Q: The target is a DUF4145 domain-containing protein from Corallococcus.

Target sequence: MTSPPFPIPSRHTWHHHLPPPIRTLLEQVQEAVKHRLNILSVAGLRMLVEAAGKTEAPEASSLRGYLEAFLRRGLIGRRLQVWLLAVVEHGNKAIHESVAVQDEDLDALLLSVEHLLQELYGLQAAVPPCPRRSTIS

Starting minibinder: DLEKELQKLLKKLRDKPSEKVIKLFKLFVEYAIAIKNGASASELEKIRKEIMELFEEIEKEEEEEEQ

A: All structures and binding outcomes discussed here are computed predictions, not measurements.

Q: Are the binder mutations L13->D, F28->D and A32->D expected to increase affinity for the target?

A: No; a large decrease is expected, so the starting design remains the current lead. Binder L13, F28 and A32 rest against target M47, L40 and L37, respectively. With three aspartates there, the binder has no reliable placement, plausibly because burying charges against hydrophobic side chains is costly.

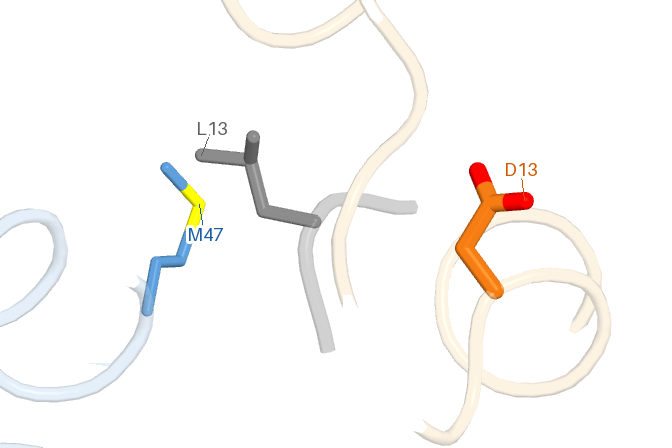
L13->D near target M47, overlaid on the earlier pose, with the old side chain gray, the new one orange and target residues blue. In every panel, a dashed line is a polar contact in that particular model; the description keeps to bonds found in a majority of the models.

Q: What's the predicted effect of Q7->A, K11->E and E59->M on binding?

A: Positive, and strongly so; this becomes the current lead. Binder position 7 trades a hydrogen bond to target S98 for packing against I95. Position 11, previously without a stable partner, now touches target I95 and forms a salt bridge with R46, while M59 stays off the interface. Binder E3 also gains a hydrogen bond to the backbone of target I39. Charge pairing and a closer fit around alanine probably help, though their contributions aren't separated.

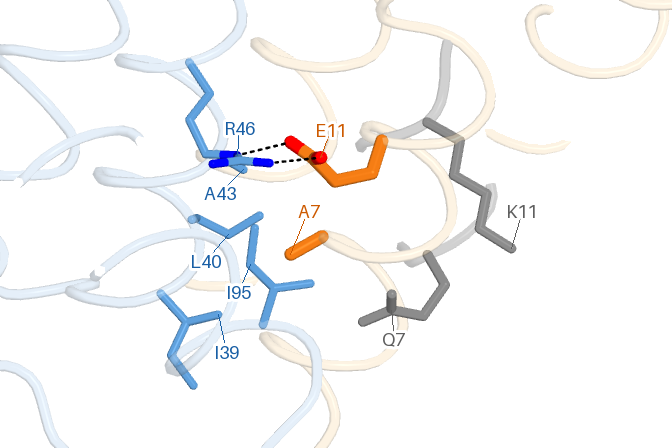
Q7->A and K11->E with target I39, L40, R46 and I95, the old binder overlaid on the new pose.

Q: Which direction does predicted binding move with E3->Y, K8->D and V29->L?

A: Sharply downward. Binder E3 hydrogen-bonds to the backbone of target I39 and L40, whereas tyrosine only leans on I39. Binder D8 loses the lysine's faint contacts, and L29 reaches more of the target, including Q28 and E31. That extra packing apparently cannot make up for the lost hydrogen bonds.

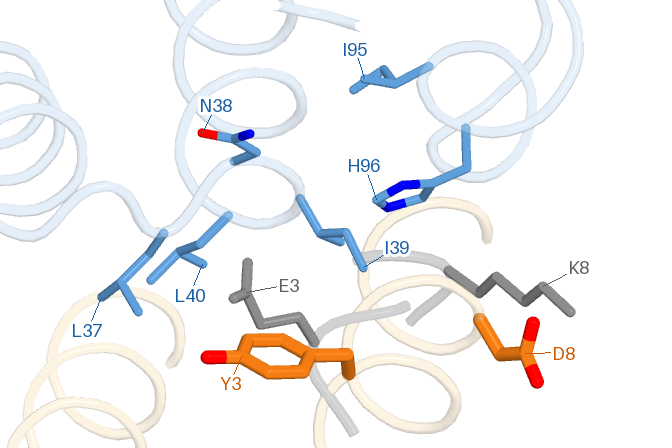
E3->Y and K8->D with target L37, N38, I39, L40, I95 and H96.

Q: Are K4->R, A32->L and E66->A expected to increase affinity?

A: Yes, an increase is expected, and all three join the current lead. Binder position 4 gives up a hydrogen bond to the backbone of target E97 but now spans I39 and I95. Binder L32 meets target L37, as alanine does, and position 66 has no lasting contact. Binder A7 also gains target I39 and L40, and binder K8 gains H96. Fuller coverage of this largely hydrophobic patch may explain the improvement.

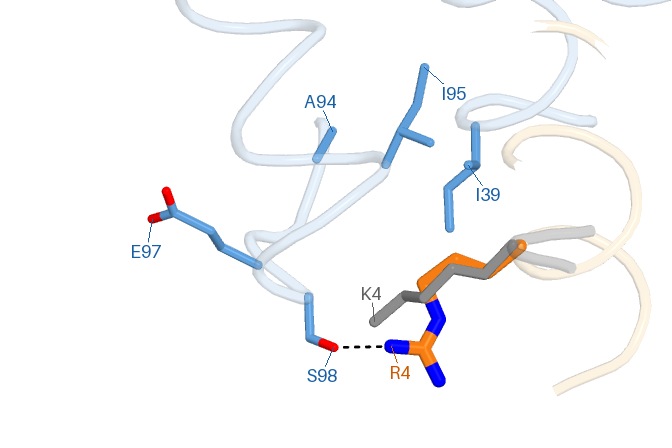
K4->R with target I39, A94, I95, E97 and S98.

Q: What's the modelled effect of E11->I, R14->N and K36->N?

A: Negative, by a wide margin. Binder I11 still touches target R46 but cannot form a salt bridge. Binder N14 keeps only target M47, losing the arginine's salt bridge to E50, and N36 drops the hydrogen bond to the backbone of target H35. Removing three polar links at once is the likely cause.

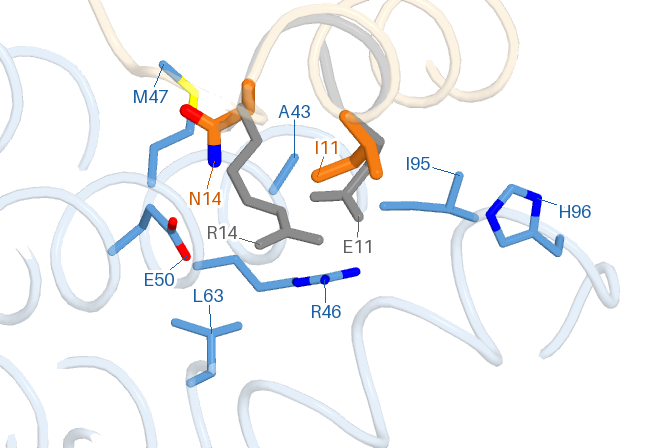
E11->I and R14->N with target R46, M47, E50 and I95.

Q: Which way does computed binding go with L6->A, R14->I and F25->L?

A: Far downward. Binder F25 nestles among target L25, Q28, V29, L40 and G44, while leucine reaches only L40 and M47. Binder I14 loses the pairing with target E50, and position 6 merely grazes target L40 either way. An underfilled pocket and a missing salt bridge could both contribute.

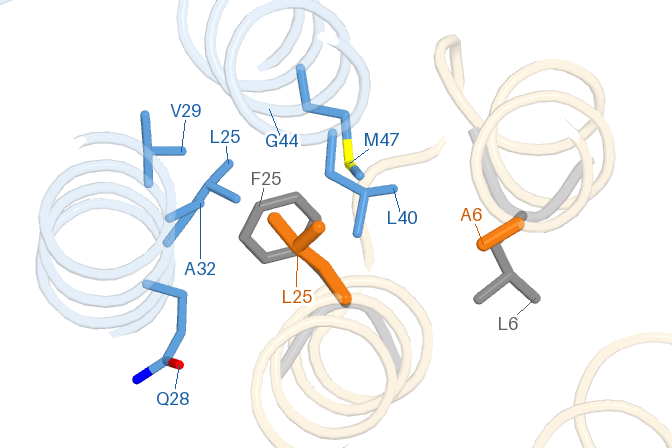
F25->L and L6->A with target L25, Q28, V29, L40 and M47.

Q: Should A7->Y, E11->Q and F25->Y be expected to raise affinity?

A: No; a large decrease is expected. Both tyrosines add hydrogen bonds to the target backbone, Y7 at G91 and Y25 at L40. However, binder Q11 loses the salt bridge to target R46 and retains only I95. The new bonds seem not to repay that loss, or the cost of accommodating larger side chains.

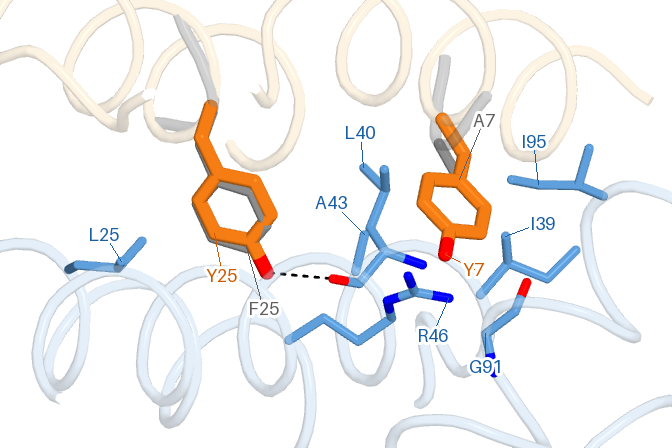
F25->Y and A7->Y with target L25, I39, L40, G91 and I95.

Q: What's the predicted effect of E3->Q, R4->K and E65->A?

A: Neutral, so the current lead stays. Binder Q3 preserves the glutamate's hydrogen bonds to the backbone of target N38, I39 and L40, suggesting that reach and hydrogen bonding matter more here than charge. Binder K4 exchanges contact with target I39 for a bond to the E97 backbone, and position 65 remains out of contact.

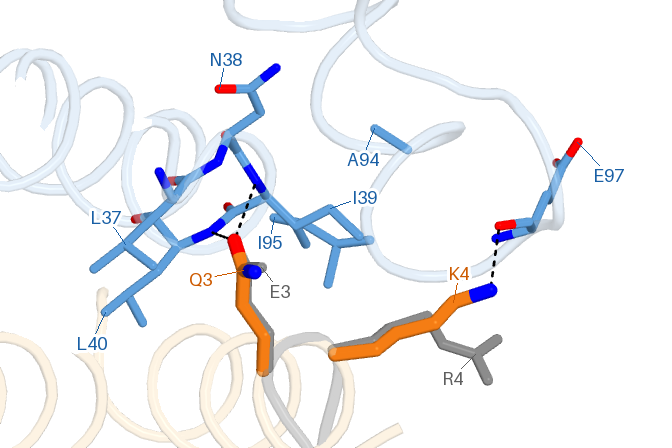
E3->Q and R4->K with target N38, I39, L40, I95 and E97.

Q: Where does modelled binding move with R4->K, L6->R and L10->A?

A: Steeply downward, with no dependable pose. In the current lead, binder L10 lies against target M47, and L6 brushes target L40. Since K4 is tolerated in the previous step, suspicion falls on the new charge at 6 or the lost hydrophobic bulk at 10.

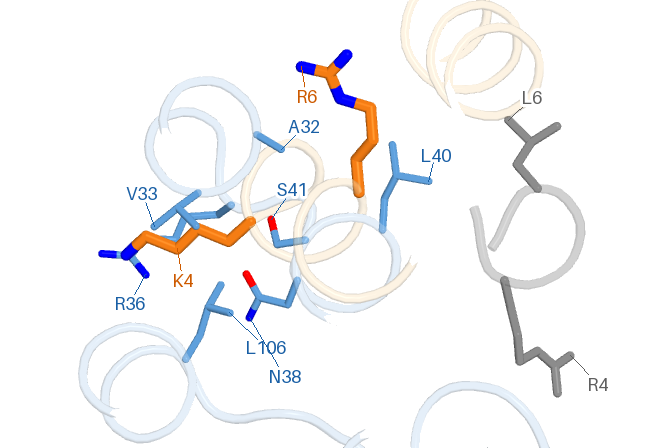
R4->K and L6->R overlaid on the earlier pose, with target R36, N38, L40 and S41.

Q: Is higher affinity expected from A7->F, L10->F and F25->Y?

A: No; a decrease is expected. Binder F7 extends to target V42, A43, R46 and G91, F10 adds target L40, and Y25 bonds to that residue's backbone. Meanwhile binder E3, R4 and K8 lose their packing against target L40, I39 and H96, respectively. The larger rings may nudge the binder's first helix out of its close fit.

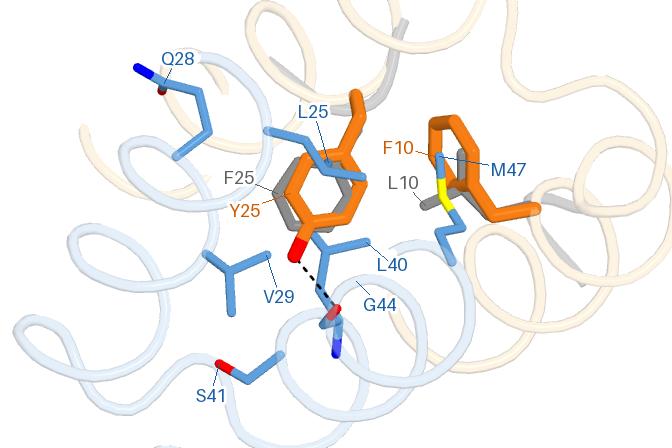
F25->Y and L10->F with target L25, Q28, L40, G44 and M47.

Q: How do E3->F, E19->W and I33->E affect predicted binding?

A: Negatively, and heavily so. The binder adopts a different pose. Its F3 lacks the backbone hydrogen bonds and lies against target Q28, A32, L37 and L40. Position 33 leaves target H35 for M47, placing its new negative charge near E50, while position 19 still has no stable partner. Losing the anchor at 3 may permit this rearrangement.

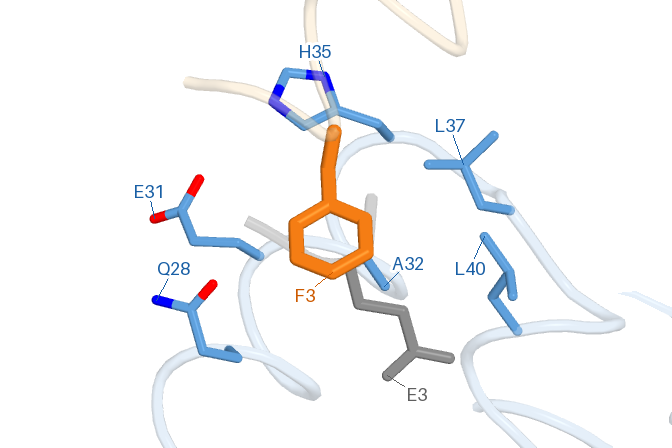
E3->F with target Q28, A32, L37 and L40, the old binder overlaid on the new pose.

Q: Which direction does computed binding take with E3->N, D15->Y and F25->Y?

A: A long way downward. In the current lead, E3 grips the target backbone, the backbone of D15 bonds to target K54, and F25 fills its pocket. Asparagine may be too short to replace E3, but without a trustworthy pose, contacts cannot settle the cause.

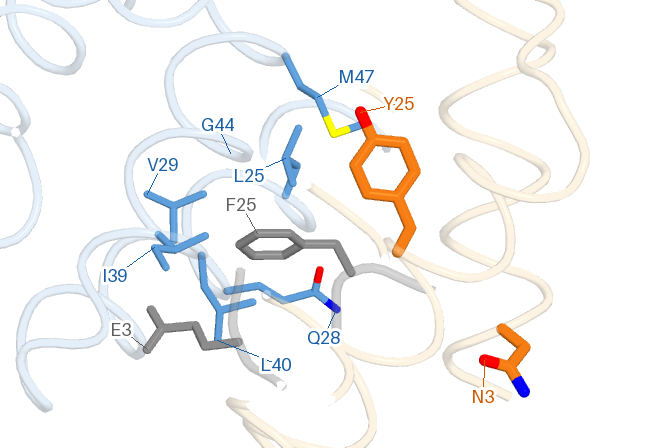
F25->Y and E3->N with target L25, Q28, I39, L40 and G44.

Q: Are A7->I, K26->S and K36->Q expected to strengthen binding?

A: No; a large decrease is expected. The mutated positions keep their target partners: 7 with I39, L40 and I95, 26 with Q28, and 36 with H35. Those contacts don't explain the drop. Binder E11 does lose packing against target R46 and H96, so extra bulk at 7 may be unsettling its neighbours.

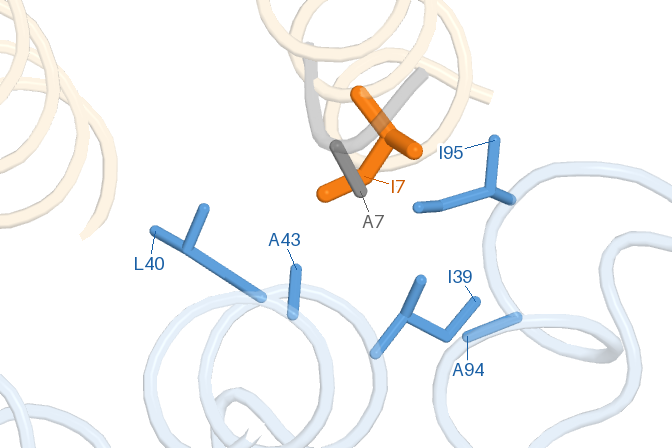
A7->I with target I39, L40, A43, A94 and I95.

Q: What's the modelled effect of R14->Y, D15->N and L32->F?

A: Negative. Binder Y14 stays against target R46 and M47 but forfeits the E50 salt bridge, and position 15 loses its backbone hydrogen bond to target K54. Binder F32 adds target L40 alongside L37, which appears insufficient to compensate.

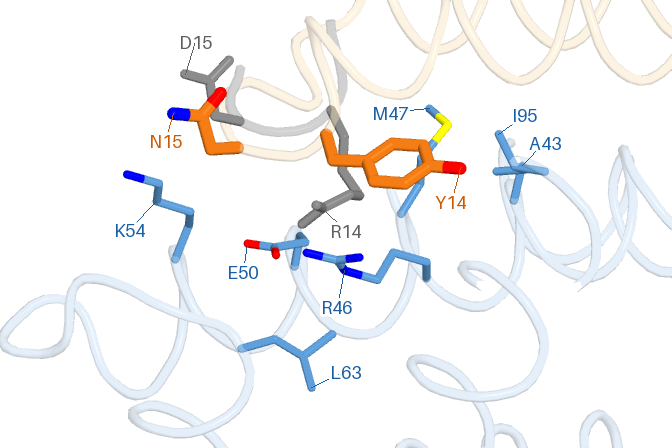
R14->Y and D15->N with target R46, M47, E50 and K54.

Q: Which way does predicted binding move with E3->Q, R14->S and D15->G?

A: Downward. Binder Q3 again holds the backbone hydrogen bonds, which points toward the other two mutations. Binder S14 only skims target M47 and has no link to E50, and G15 no longer bonds to target K54.

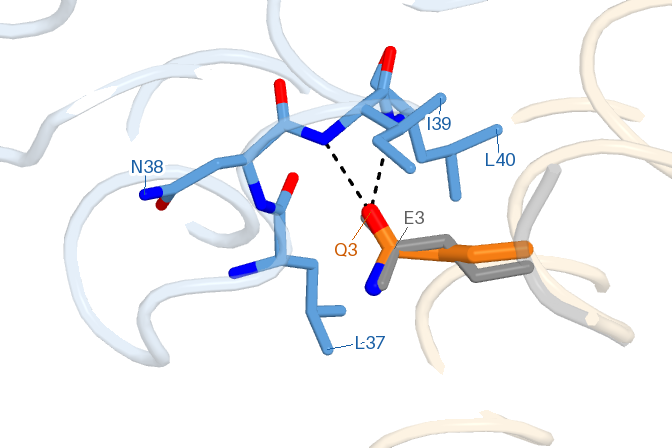
E3->Q with target L37, N38, I39 and L40.

Q: Are E3->K, P17->M and E19->I expected to increase affinity?

A: No; a large decrease is expected, and the binder's placement becomes uncertain. Lysine's side chain cannot accept hydrogen bonds as E3 can, and replacing binder P17 may disturb a loop that sits against target M47, E50, A51 and K54. Either could matter, whereas binder E19 has no regular contact to lose.

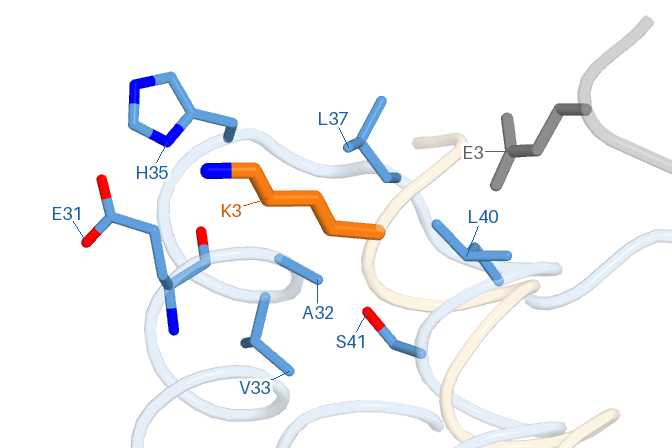
E3->K overlaid on the earlier pose, with target E31, A32, H35, L37 and L40.

Q: What's the computed effect of E3->V, R14->V and V29->Y?

A: Strongly negative. The pose shifts, with binder V3 out of contact and V14 touching only target M47. Binder Y29 spreads from target A32 and L40 to E31, L37 and H35, hydrogen-bonding to the histidine. The lost polar anchors probably outweigh that gain.

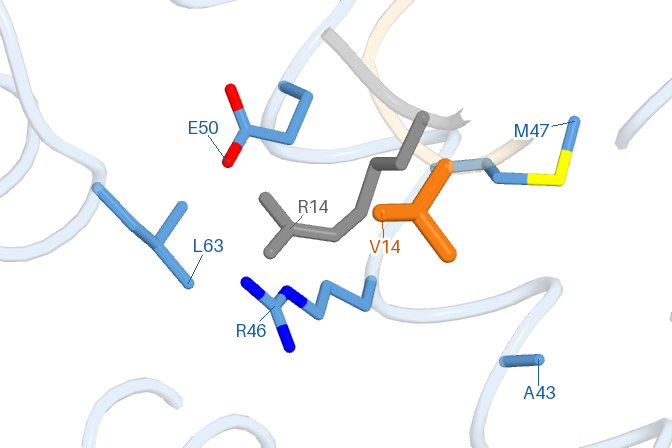
R14->V with target A43, R46, M47, E50 and L63.

Q: Which design comes out best overall?

A: The current lead from the fourth step, carrying K4->R, Q7->A, K11->E, A32->L, E59->M and E66->A. It is predicted to bind far better than the start, with a confidently modelled interface.

Its sequence: DLERELAKLLEKLRDKPSEKVIKLFKLFVEYLIAIKNGASASELEKIRKEIMELFEEIMKEEEEEAQ

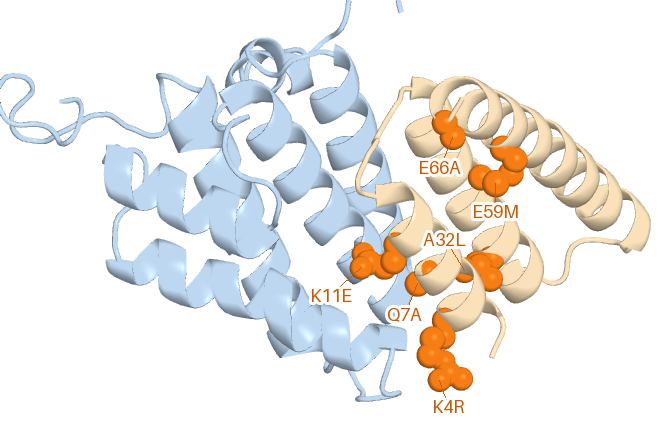
The whole final complex, with the target pale blue, the binder pale orange and side chains that differ from the start as orange spheres.

Q: What does this target want from a binder?

A: The predictions favor a hydrophobic centre held by well-placed polar anchors. On the binder's first helix, that means glutamate or glutamine at 3 for the backbone of target N38 to L40, glutamate at 11 for target R46, and arginine at 14 for target E50, despite the nearby positive R46. A small alanine at 7 and arginine or lysine at 4 suit the patch around target I95, while leucine at 10 covers target M47.

In the binder's loop, they favor keeping D15 and P17 beside target K54. On the second helix, F25 fills the pocket between target L25 and L40, and hydrophobic residues at 28, 29, 32 and 33 cover target L40, A32, L37 and H35.

They disfavor acidic residues on that hydrophobic face, bulk at 7, leucine or tyrosine at 25, and trading polar anchors for extra packing. Because every step combines mutations, these preferences for single positions remain inferences.